Designing an antibody Fv against bacterial ribosomal protein uL23

This site on uL23, a protein of the bacterial large ribosomal subunit, poses a problem of mixed chemistry. Flexible, charged lysines lie among aromatic and aliphatic side chains on a surface made of helix, strand and loop. A binder has to cover nonpolar groups without leaving the neighbouring charges and backbone cut off from both water and partners. Every structure and binding outcome described here is a computational prediction, and none comes from a laboratory measurement.

Target sequence: MSNYKVIKTVVLTEKSSAAMEDQNKYTFKVASSANKIEIANAVQKIFNVKVQSVNTMNYTGKKKRQRTAMAGKKANWKKAIVTLKSGEIINLY

Starting Fv: VH: QVQLVQSGAEVKKPGASVKVSCKASGYLSDHYTLNWVRQAPGQGLEWMGEIIAFVNKLYYDEKFQGRVTMTRDTSISTAYMELSRLRSDDTAVYYCARHEYDDDDDYVYWGQGTTVTVSS VL: DIQMTQSPSFLSASVGDRVTITCRASQSIGSDLAWYQQKPEKAPKRLIYKASTLDSGVPSRFSGSGSGTEFTLTISSLQPEDFATYYCQQLYQPPLTFGQGTKLEIK

Predicted complex (target, then binder):
Amino acid sequence: MSNYKVIKTVVLTEKSSAAMEDQNKYTFKVASSANKIEIANAVQKIFNVKVQSVNTMNYTGKKKRQRTAMAGKKANWKKAIVTLKSGEIINLY
Amino acid sequence: QVQLVQSGAEVKKPGASVKVSCKASGYLSDHYTLNWVRQAPGQGLEWMGEIIAFVNKLYYDEKFQGRVTMTRDTSISTAYMELSRLRSDDTAVYYCARHEYDDDDDYVYWGQGTTVTVSS
Amino acid sequence: DIQMTQSPSFLSASVGDRVTITCRASQSIGSDLAWYQQKPEKAPKRLIYKASTLDSGVPSRFSGSGSGTEFTLTISSLQPEDFATYYCQQLYQPPLTFGQGTKLEIK
């Protein structure tokens, strides 16, 4: 899987921003099929950093209320909390 | 589909700057990168840099570091590449290329190119 | 930086010939390689991505193979419209470098 397909977006909330500043942990939305090894490699290659660890959580998509043939559940998604090696930083502006 | 339309040809003197625009239209994905690639007359393709839009990360090739600035105005779906302190060897066609990543497929779209001529 | 080296730089062939162009990466890029065709005064057109996946609308006479550091583009039966310059590009990590190109001319 291409590194550009593994990482879907950065998650920026009050909680995730604090984790970046306090614990050098970065939160991403990632491809649901991606494993921890693929996620670590993608982060290392896209951001040119070294990764210490990856934790993942699977989420179910929310159900949509629609009267069309498209009525149904949003796709499942995966969140990754990536801990960088000491001295590494990602600038997310 | 996606279409990229670039700004028109430019003639510049050495030492000046040029800013090339690239406007995207059509059904646009948020999961994209935008690349700038140039080609001097009779030469190969030369990657200049990219914006990795979905994580807001910029890369420049080191030969252009300090002279190139790549920006976007997302409100009008337009990207810009500005090259400063122009030299005659900056004469080239400048392309924007948009890569969109889907779960199953990758897509690439190219602008038509912008000719920049640097002469005294 | 990952350097991409194409061979040959120049190729002369006849309509109907089988043509092979190679591209070598200075380090492993997995399968993250694309092939482009460029005709004079036109933007490049992607033919192959992920080393072997044919892009939409590209004739089946084009094929790609390889992984790691060595890749090939093959045209199984050369057609008049195939005379162009061909480039490989690695998409594994920035800078996303191109090969120097292979110019394919008709005999």
């Amino acid at each position: 899987m291409s590194n550009y397909k593994v990482i879907k977006t950065v998650v920026l909330t009050e909680k995730s921003s604090a984790a970046m500043e306090d614990q050098n942990k970065y939160t991403f939305k990632v491809a649901s099929s991606a494993n921890k090894i693929e996620i670590a490699n993608a982060v290392q290659k896209i951001f040119n950093v070294k990764v210490q660890s990856v934790n993942t959580m699977n989420y179910t998509g929310k159900k949509k209320r629609q009267r069309t043939a498209m009525a149904g559940k949003k796709a499942n998604w995966k969140k990754a909390i990536v801990t960088l090696k000491s001295g590494e930083i990602i600038n997310l502006y | 589909q996606v279409q990229l339309v670039q700004s028109g040809a430019e003639v510049k003197k050495p030492g000046a700057s040029v800013k090339v625009s690239c406007k995207a239209s059509g059904y646009l994905s948020d999961h994209y990168t935008l690349n700038w690639v140039r080609q001097a007359p009779g030469q190969g393709l030369e990657w200049m840099g990219e914006i990795i839009a979905f994580v807001n990360k910029l890369y420049y090739d080191e030969k252009f570091q300090g002279r190139v600035t790549m920006t976007r105005d997302t409100s009008i779906s337009t990207a810009y590449m500005e090259l400063s302190r122009l030299r005659s060897d900056d004469t080239a066609v400048y392309y924007c290329a948009r890569h969109e990543y889907d779960d199953d497929d990758d897509y690439v779209y190219w602008g038509q190119g912008t000719t920049v001529t640097v002469s005294s | 930086d990952i350097q991409m080296t194409q061979s040959p730089s120049f190729l002369s062939a006849s309509v109907g010939d089988r043509v092979t162009i190679t591209c070598r990466a200075s380090q492993s890029i997995g399968s993250d390689l694309a092939w482009y065709q460029q005709k004079p005064e036109k933007a490049p057109k992607r033919l192959i991505y992920k080393a072997s996946t044919l892009d939409s609308g590209v004739p089946s006479r084009f094929s790609g193979s390889g992984s790691g550091t060595e890749f090939t583009l093959t045209i199984s039966s050369l057609q008049p419209e195939d005379f162009a310059t061909y480039y490989c590009q690695q998409l594994y990590q920035p800078p996303l470098t191109f090969g120097q190109g292979t110019k394919l001319e008709i005999k």

Binder residues carry H: for the heavy chain or L: for the light chain, and residues without a prefix belong to the target. Numbering is sequential along each chain and follows no antibody scheme. Each trial is made from the best design so far, called the reference, and compared with it.

Trial 1 combines H:p.Val55Ile and H:p.Tyr101Leu: a far worse predicted binder. In the reference, H:Val55 of CDR-H2 rests against Phe47, while H:Tyr101 of CDR-H3 lies against Tyr4 and Lys5. The variant cannot be placed reliably on the target. Extra bulk near Phe47 or the loss of a ring beside Tyr4 could be responsible, but the effects cannot be separated. The starting design remains the reference.

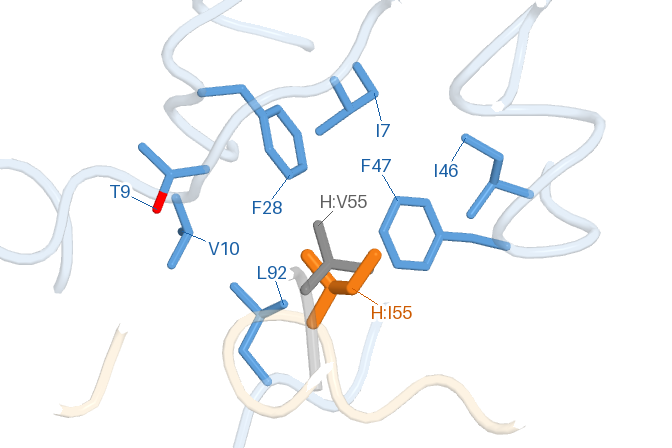
H:p.Val55Ile, with the old side chain in gray, the new one in orange, and target residues including Phe28 and Phe47 in blue. These views use one predicted model apiece and draw its polar contacts as dashes; a bond that most other predictions lack is treated as absent in the text.

Carrying H:p.Ile51Asn, the binder of trial 2 forms a stronger predicted interaction than the reference. The CDR-H2 isoleucine has no lasting contact with the target, whereas asparagine lies against Tyr93 and hydrogen bonds to it. Framework residue H:Arg72 also bonds to Tyr93, and H:Val55 reaches Phe28. H:Phe54 leaves Lys8, and Lys45 trades its hydrogen bond with L:Gln93 for one with the L:Tyr92 backbone. A small amide seems to suit the polar groups of the target's terminal tyrosine. The edit is carried forward.

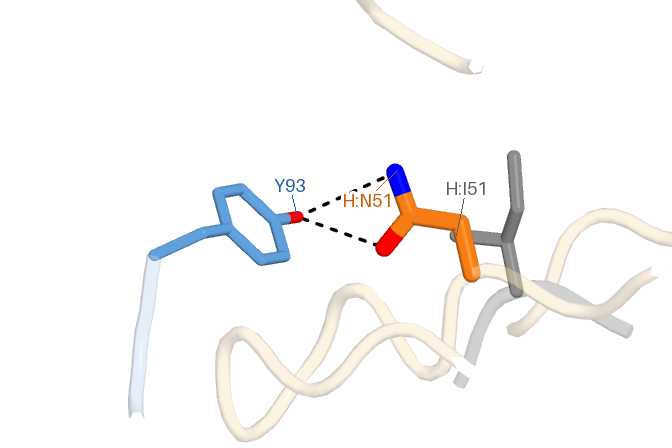
H:p.Ile51Asn beside target Tyr93.

Once H:p.His31Glu and H:p.Phe54Ser are introduced in trial 3, the binder is expected to bind far more loosely. H:His31 of CDR-H1 hydrogen bonds to the backbone of Tyr4 and Ile7 and touches Lys8, while H:Phe54 covers Tyr4 and Ile7. No dependable complex emerges for the variant. Glutamate cannot donate hydrogen bonds to backbone carbonyls, and serine offers little nonpolar surface, so either edit may contribute. Both are dropped.

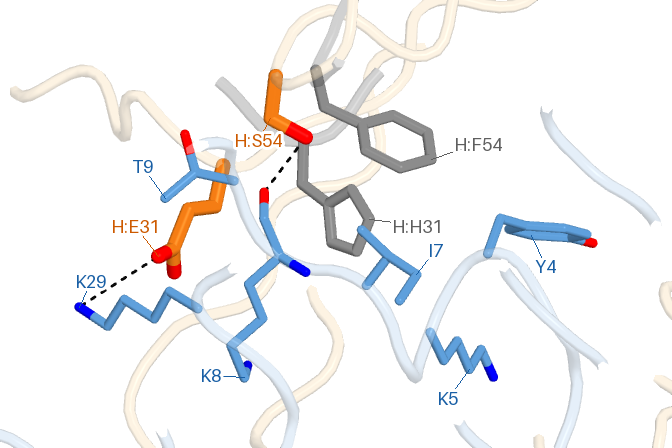
H:p.His31Glu and H:p.Phe54Ser with target Tyr4, Ile7, Lys8 and Thr9.

In trial 4, H:p.Asp104Glu is computed to be roughly affinity-neutral. Either acid only grazes Lys5 from this CDR-H3 position, so the extra methylene apparently finds nothing useful to do. The reference keeps aspartate.

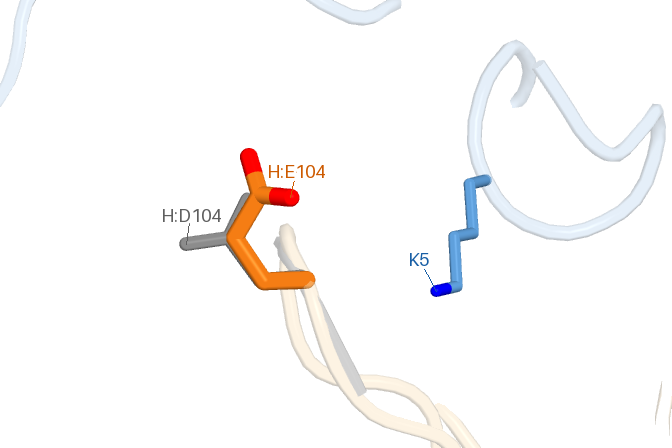
H:p.Asp104Glu near target Lys5.

Trial 5 makes H:p.Ile52Glu: a much poorer binder by prediction. The CDR-H2 isoleucine only brushes Tyr4 and Ile46, yet the glutamate variant has no convincing bound arrangement. So light a contact hardly explains the size of the loss, though stripping water from a carboxylate near these side chains could be costly. Isoleucine stays.

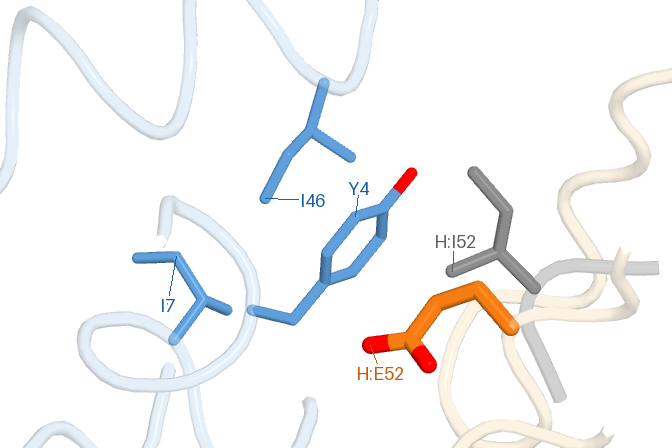
H:p.Ile52Glu among target Tyr4, Ile7 and Ile46.

With H:p.Phe54Met in trial 6, the modelled interaction is weaker than that of the reference. Phenylalanine sits against Tyr4 and Ile7, with its backbone hydrogen bonded to Thr9 and Val10. Methionine touches Tyr4 and Lys8 and lacks those bonds. Contacts appear elsewhere with Asn3, Lys5 and Ile46, but H:Asn51 loses Tyr93 and H:Val55 loses Phe28. The rigid ring probably helps seat CDR-H2 along the target strand, and it is retained.

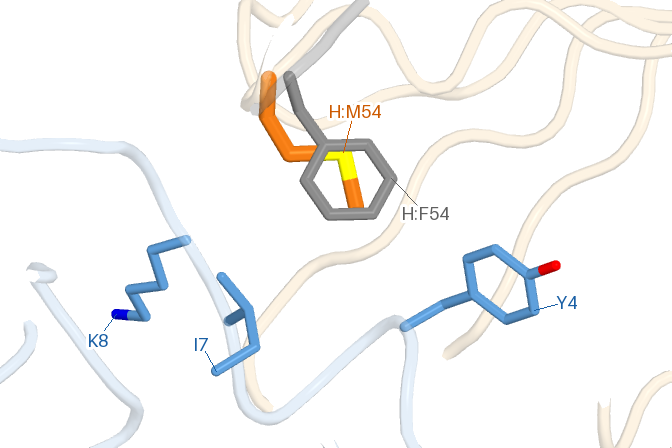
H:p.Phe54Met with target Tyr4, Ile7 and Lys8.

Once H:p.Asn56Arg is in place in trial 7, the binder is predicted to hold the target more tightly. Both residues lie against Tyr93 and make a backbone-to-backbone hydrogen bond with it, but arginine also extends to Val10 and Leu12. Since these new partners are nonpolar, the gain plausibly comes from the length of this CDR-H2 side chain more than its charge. The variant becomes the reference.

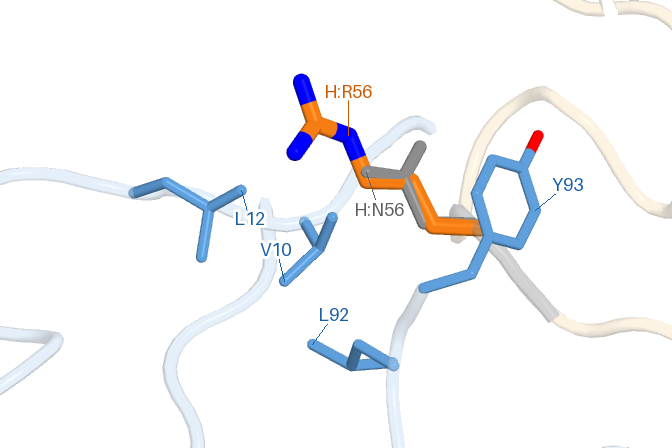
H:p.Asn56Arg with target Val10, Leu12, Leu92 and Tyr93.

For the complex in trial 8, H:p.Tyr101Phe is essentially neutral in predicted affinity. Phenylalanine meets Tyr4 and Lys5 just as tyrosine does, which suggests that the ring makes the contact and the hydroxyl is dispensable. The edit is not kept.

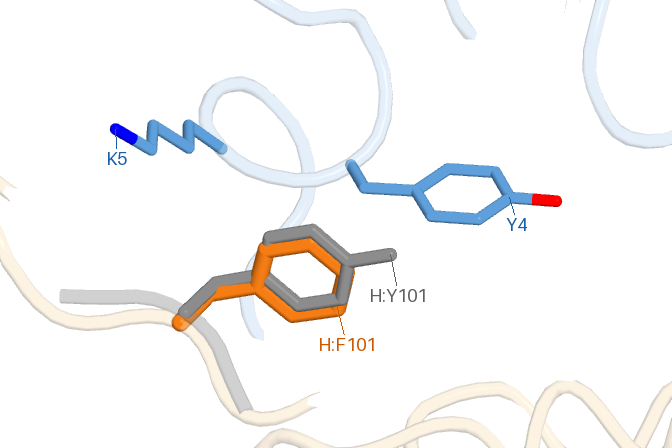
H:p.Tyr101Phe beside target Tyr4 and Lys5.

Trial 9 makes H:p.Leu58Ile: no appreciable change in predicted binding. Either isomer gives Tyr93 a nonpolar surface on CDR-H2. H:Val55 loses its contact with Thr9, at no evident cost. The reference keeps leucine.

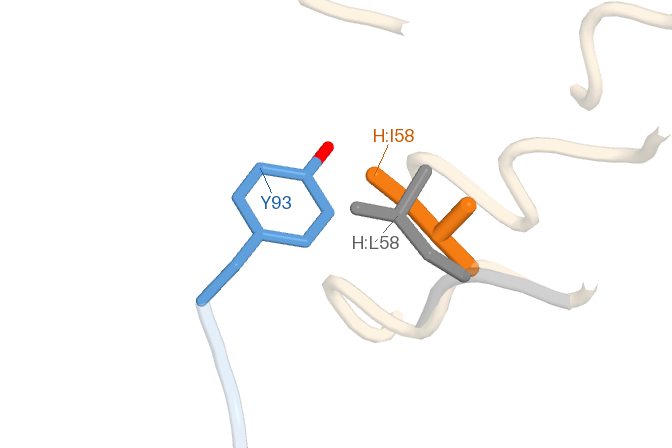
H:p.Leu58Ile beside target Tyr93.

Carrying H:p.Lys57Tyr and H:p.Asp104Asn, the binder of trial 10 has a stronger computed interaction than the reference. H:Lys57 touches Phe47, whereas tyrosine spreads across Phe47, Ile90 and Leu92. H:Asn104 stays at the fringe of Lys5, like the aspartate before it. Elsewhere, the L:Tyr92 backbone switches its hydrogen bond from Lys45 to Asn3, H:Tyr59 loses its bond to the Ile46 backbone, and L:Lys50 comes near the like charge of Lys5. A ring covering a hydrophobic patch is an attractive explanation, although neither edit is tested alone. Both are carried forward.

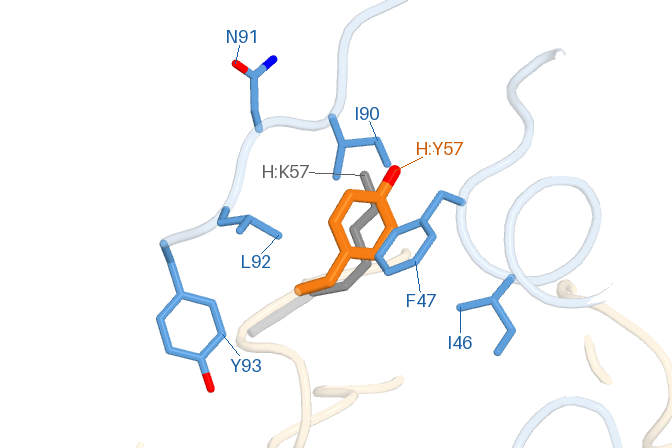
H:p.Lys57Tyr with target residues including Phe47, Ile90 and Leu92.

Once H:p.Asn51Tyr is made in trial 11, the binder is expected to bind more loosely. Asparagine hydrogen bonds to Tyr93 and sits against it, but the larger ring scarcely meets it. H:Arg72 loses its bond to Tyr93 too, while H:Tyr57 leaves Leu92 and H:Val55 leaves Thr9, although H:Phe54 regains Lys8. The bulk seems to unsettle the fit around the target's C terminus. Asparagine stays.

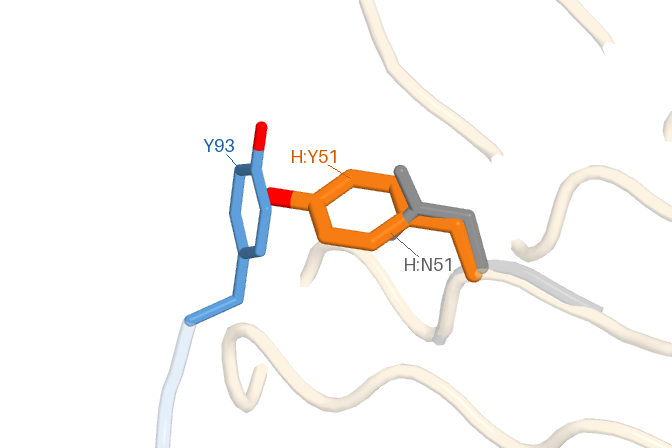
H:p.Asn51Tyr beside target Tyr93.

In trial 12, H:p.Tyr59Thr is modelled as about affinity-neutral. This CDR-H2 tyrosine only skims Ile46 and Asn48, and threonine makes no persistent contact, so there appears to be little to lose. L:Tyr92 moves its backbone bond from Asn3 back to Lys45, and L:Lys50 is no longer close to Lys5. The reference is unchanged.

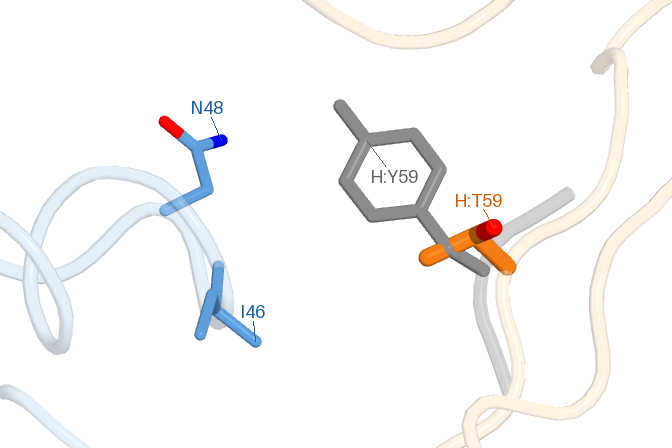
H:p.Tyr59Thr near target Ile46 and Asn48.

Trial 13 pairs H:p.His31Tyr with L:p.Pro94Leu: a far worse predicted binder. H:Tyr31 preserves the histidine's contacts with Tyr4, Ile7 and Lys8. In CDR-L3, proline rests on Tyr4, whereas leucine touches Ile46 and forms a backbone-to-backbone bond with Lys45. H:Tyr57 and L:Gln93 gain hydrogen bonds, but H:Phe54 loses Ile7, H:Val55 loses Phe28, and H:Arg56 loses its side-chain bond to the Tyr93 backbone. The binder may shift toward the helix at the expense of CDR-H2, though the contacts do not fully explain so large a drop. Neither edit can be singled out, and both are dropped.

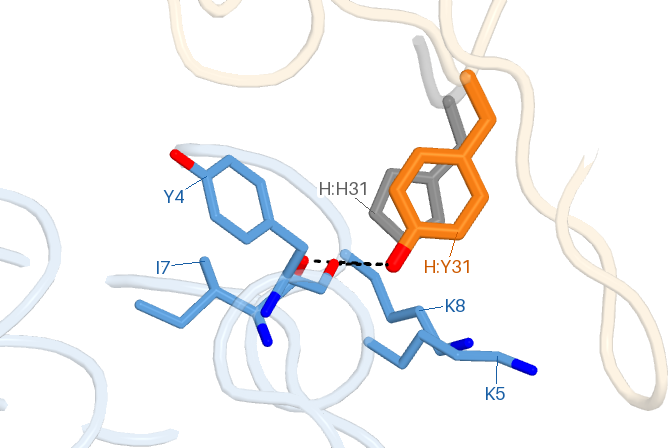
H:p.His31Tyr with target Tyr4, Lys5, Ile7 and Lys8.

With H:p.Arg56Asn and H:p.Tyr57Lys in trial 14, the predicted interaction is weaker than that of the reference. These starting residues still touch Tyr93 and Phe47, respectively, but give up Leu12, Ile90 and Leu92. H:Tyr59 recovers its bond to the Ile46 backbone, while H:Glu50 no longer lies against Tyr4. Because H:Asn104 is still present, the result supports the arginine and tyrosine as a pair, probably for their nonpolar reach. Both remain in the reference.

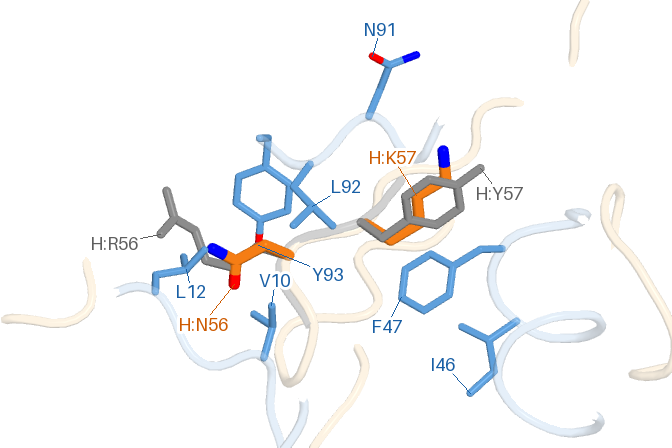
H:p.Arg56Asn and H:p.Tyr57Lys with target Leu12, Phe47, Ile90, Leu92 and Tyr93.

Once H:p.Asn51Ile and H:p.Tyr57Arg are introduced in trial 15, the binder is computed to bind far more loosely. Isoleucine touches Tyr93 without the asparagine's hydrogen bond. Arginine keeps Phe47 and bonds to the backbone of Phe47 and Asn91, but leaves Ile90 and Leu92. The H:Asp102 backbone also loses its bond to Lys5. The new polar contacts apparently cannot repay the combined losses, and neither edit is kept.

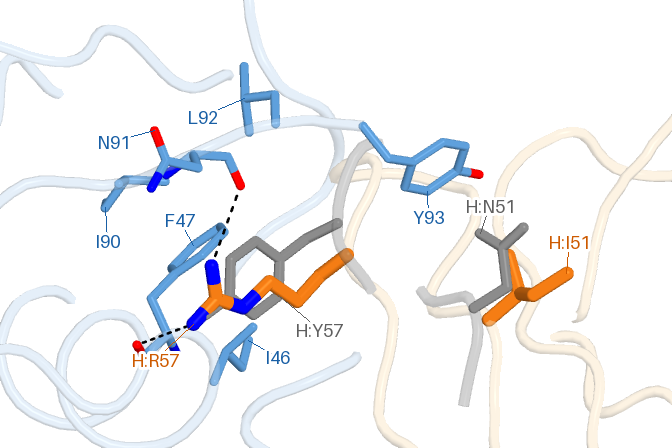
H:p.Asn51Ile and H:p.Tyr57Arg with target Phe47, Ile90, Asn91, Leu92 and Tyr93.

For the complex in trial 16, H:p.Tyr101Arg is predicted to reduce affinity. Tyrosine lies against Tyr4 and Lys5, but arginine keeps only Tyr4, perhaps because the lysine repels it. H:Thr33 and H:Glu50 also stop pressing against Tyr4, and H:His31 shifts a hydrogen bond from the backbone of Ile7 to that of Lys8. Tyrosine stays.

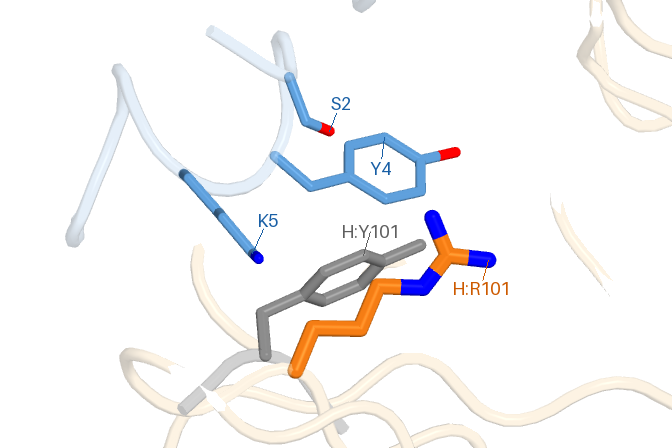
H:p.Tyr101Arg with target Ser2, Tyr4 and Lys5.

Trial 17 makes H:p.Asp106Gly: a much worse binder by prediction. The aspartate forms a salt bridge with Lys5, and the glycine variant yields no trustworthy placement on the target. Losing the charge pair is a likely cause, and glycine may also loosen CDR-H3. The edit is dropped.

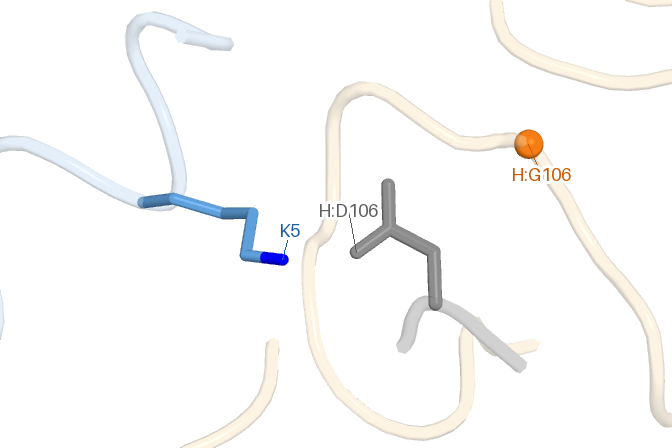
H:p.Asp106Gly near target Lys5, with the variant laid onto the pose of the reference.

The best design overall is that of trial 10, which carries H:p.Ile51Asn, H:p.Asn56Arg, H:p.Lys57Tyr and H:p.Asp104Asn. It is predicted to bind far better than the starting Fv, and its interface is modelled with confidence.

Final Fv: VH: QVQLVQSGAEVKKPGASVKVSCKASGYLSDHYTLNWVRQAPGQGLEWMGENIAFVRYLYYDEKFQGRVTMTRDTSISTAYMELSRLRSDDTAVYYCARHEYDDNDDYVYWGQGTTVTVSS VL: DIQMTQSPSFLSASVGDRVTITCRASQSIGSDLAWYQQKPEKAPKRLIYKASTLDSGVPSRFSGSGSGTEFTLTISSLQPEDFATYYCQQLYQPPLTFGQGTKLEIK

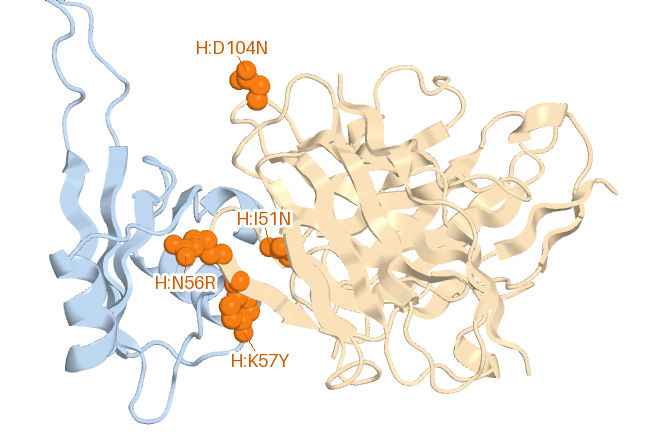
The whole final complex, with the target in pale blue, the binder in pale orange, and side chains that differ from the start as orange spheres.

The predictions favor a binder whose CDR-H2 spans the target's nonpolar surface and reaches its C terminus. That means a small hydrogen-bonding side chain at H:51 for Tyr93, supported by H:Arg72, and a ring at H:54 for Tyr4 and Ile7. It also means a long side chain at H:56 to reach Leu12 and, on the evidence of paired edits, an aromatic at H:57 over Phe47, Ile90 and Leu92. Around Tyr4 and Lys5, they favor an uncharged ring at H:101 and an acid at H:106. H:His31, H:Val55 and L:Pro94 are prudent to keep, though each is changed only alongside another residue.

Positions H:58, H:59 and H:104 tolerate the substitutions tried. The predictions argue against an acid at H:52, a bulky ring at H:51, a flexible replacement for the ring at H:54, a positive charge at H:101, and removal of the salt bridge to Lys5.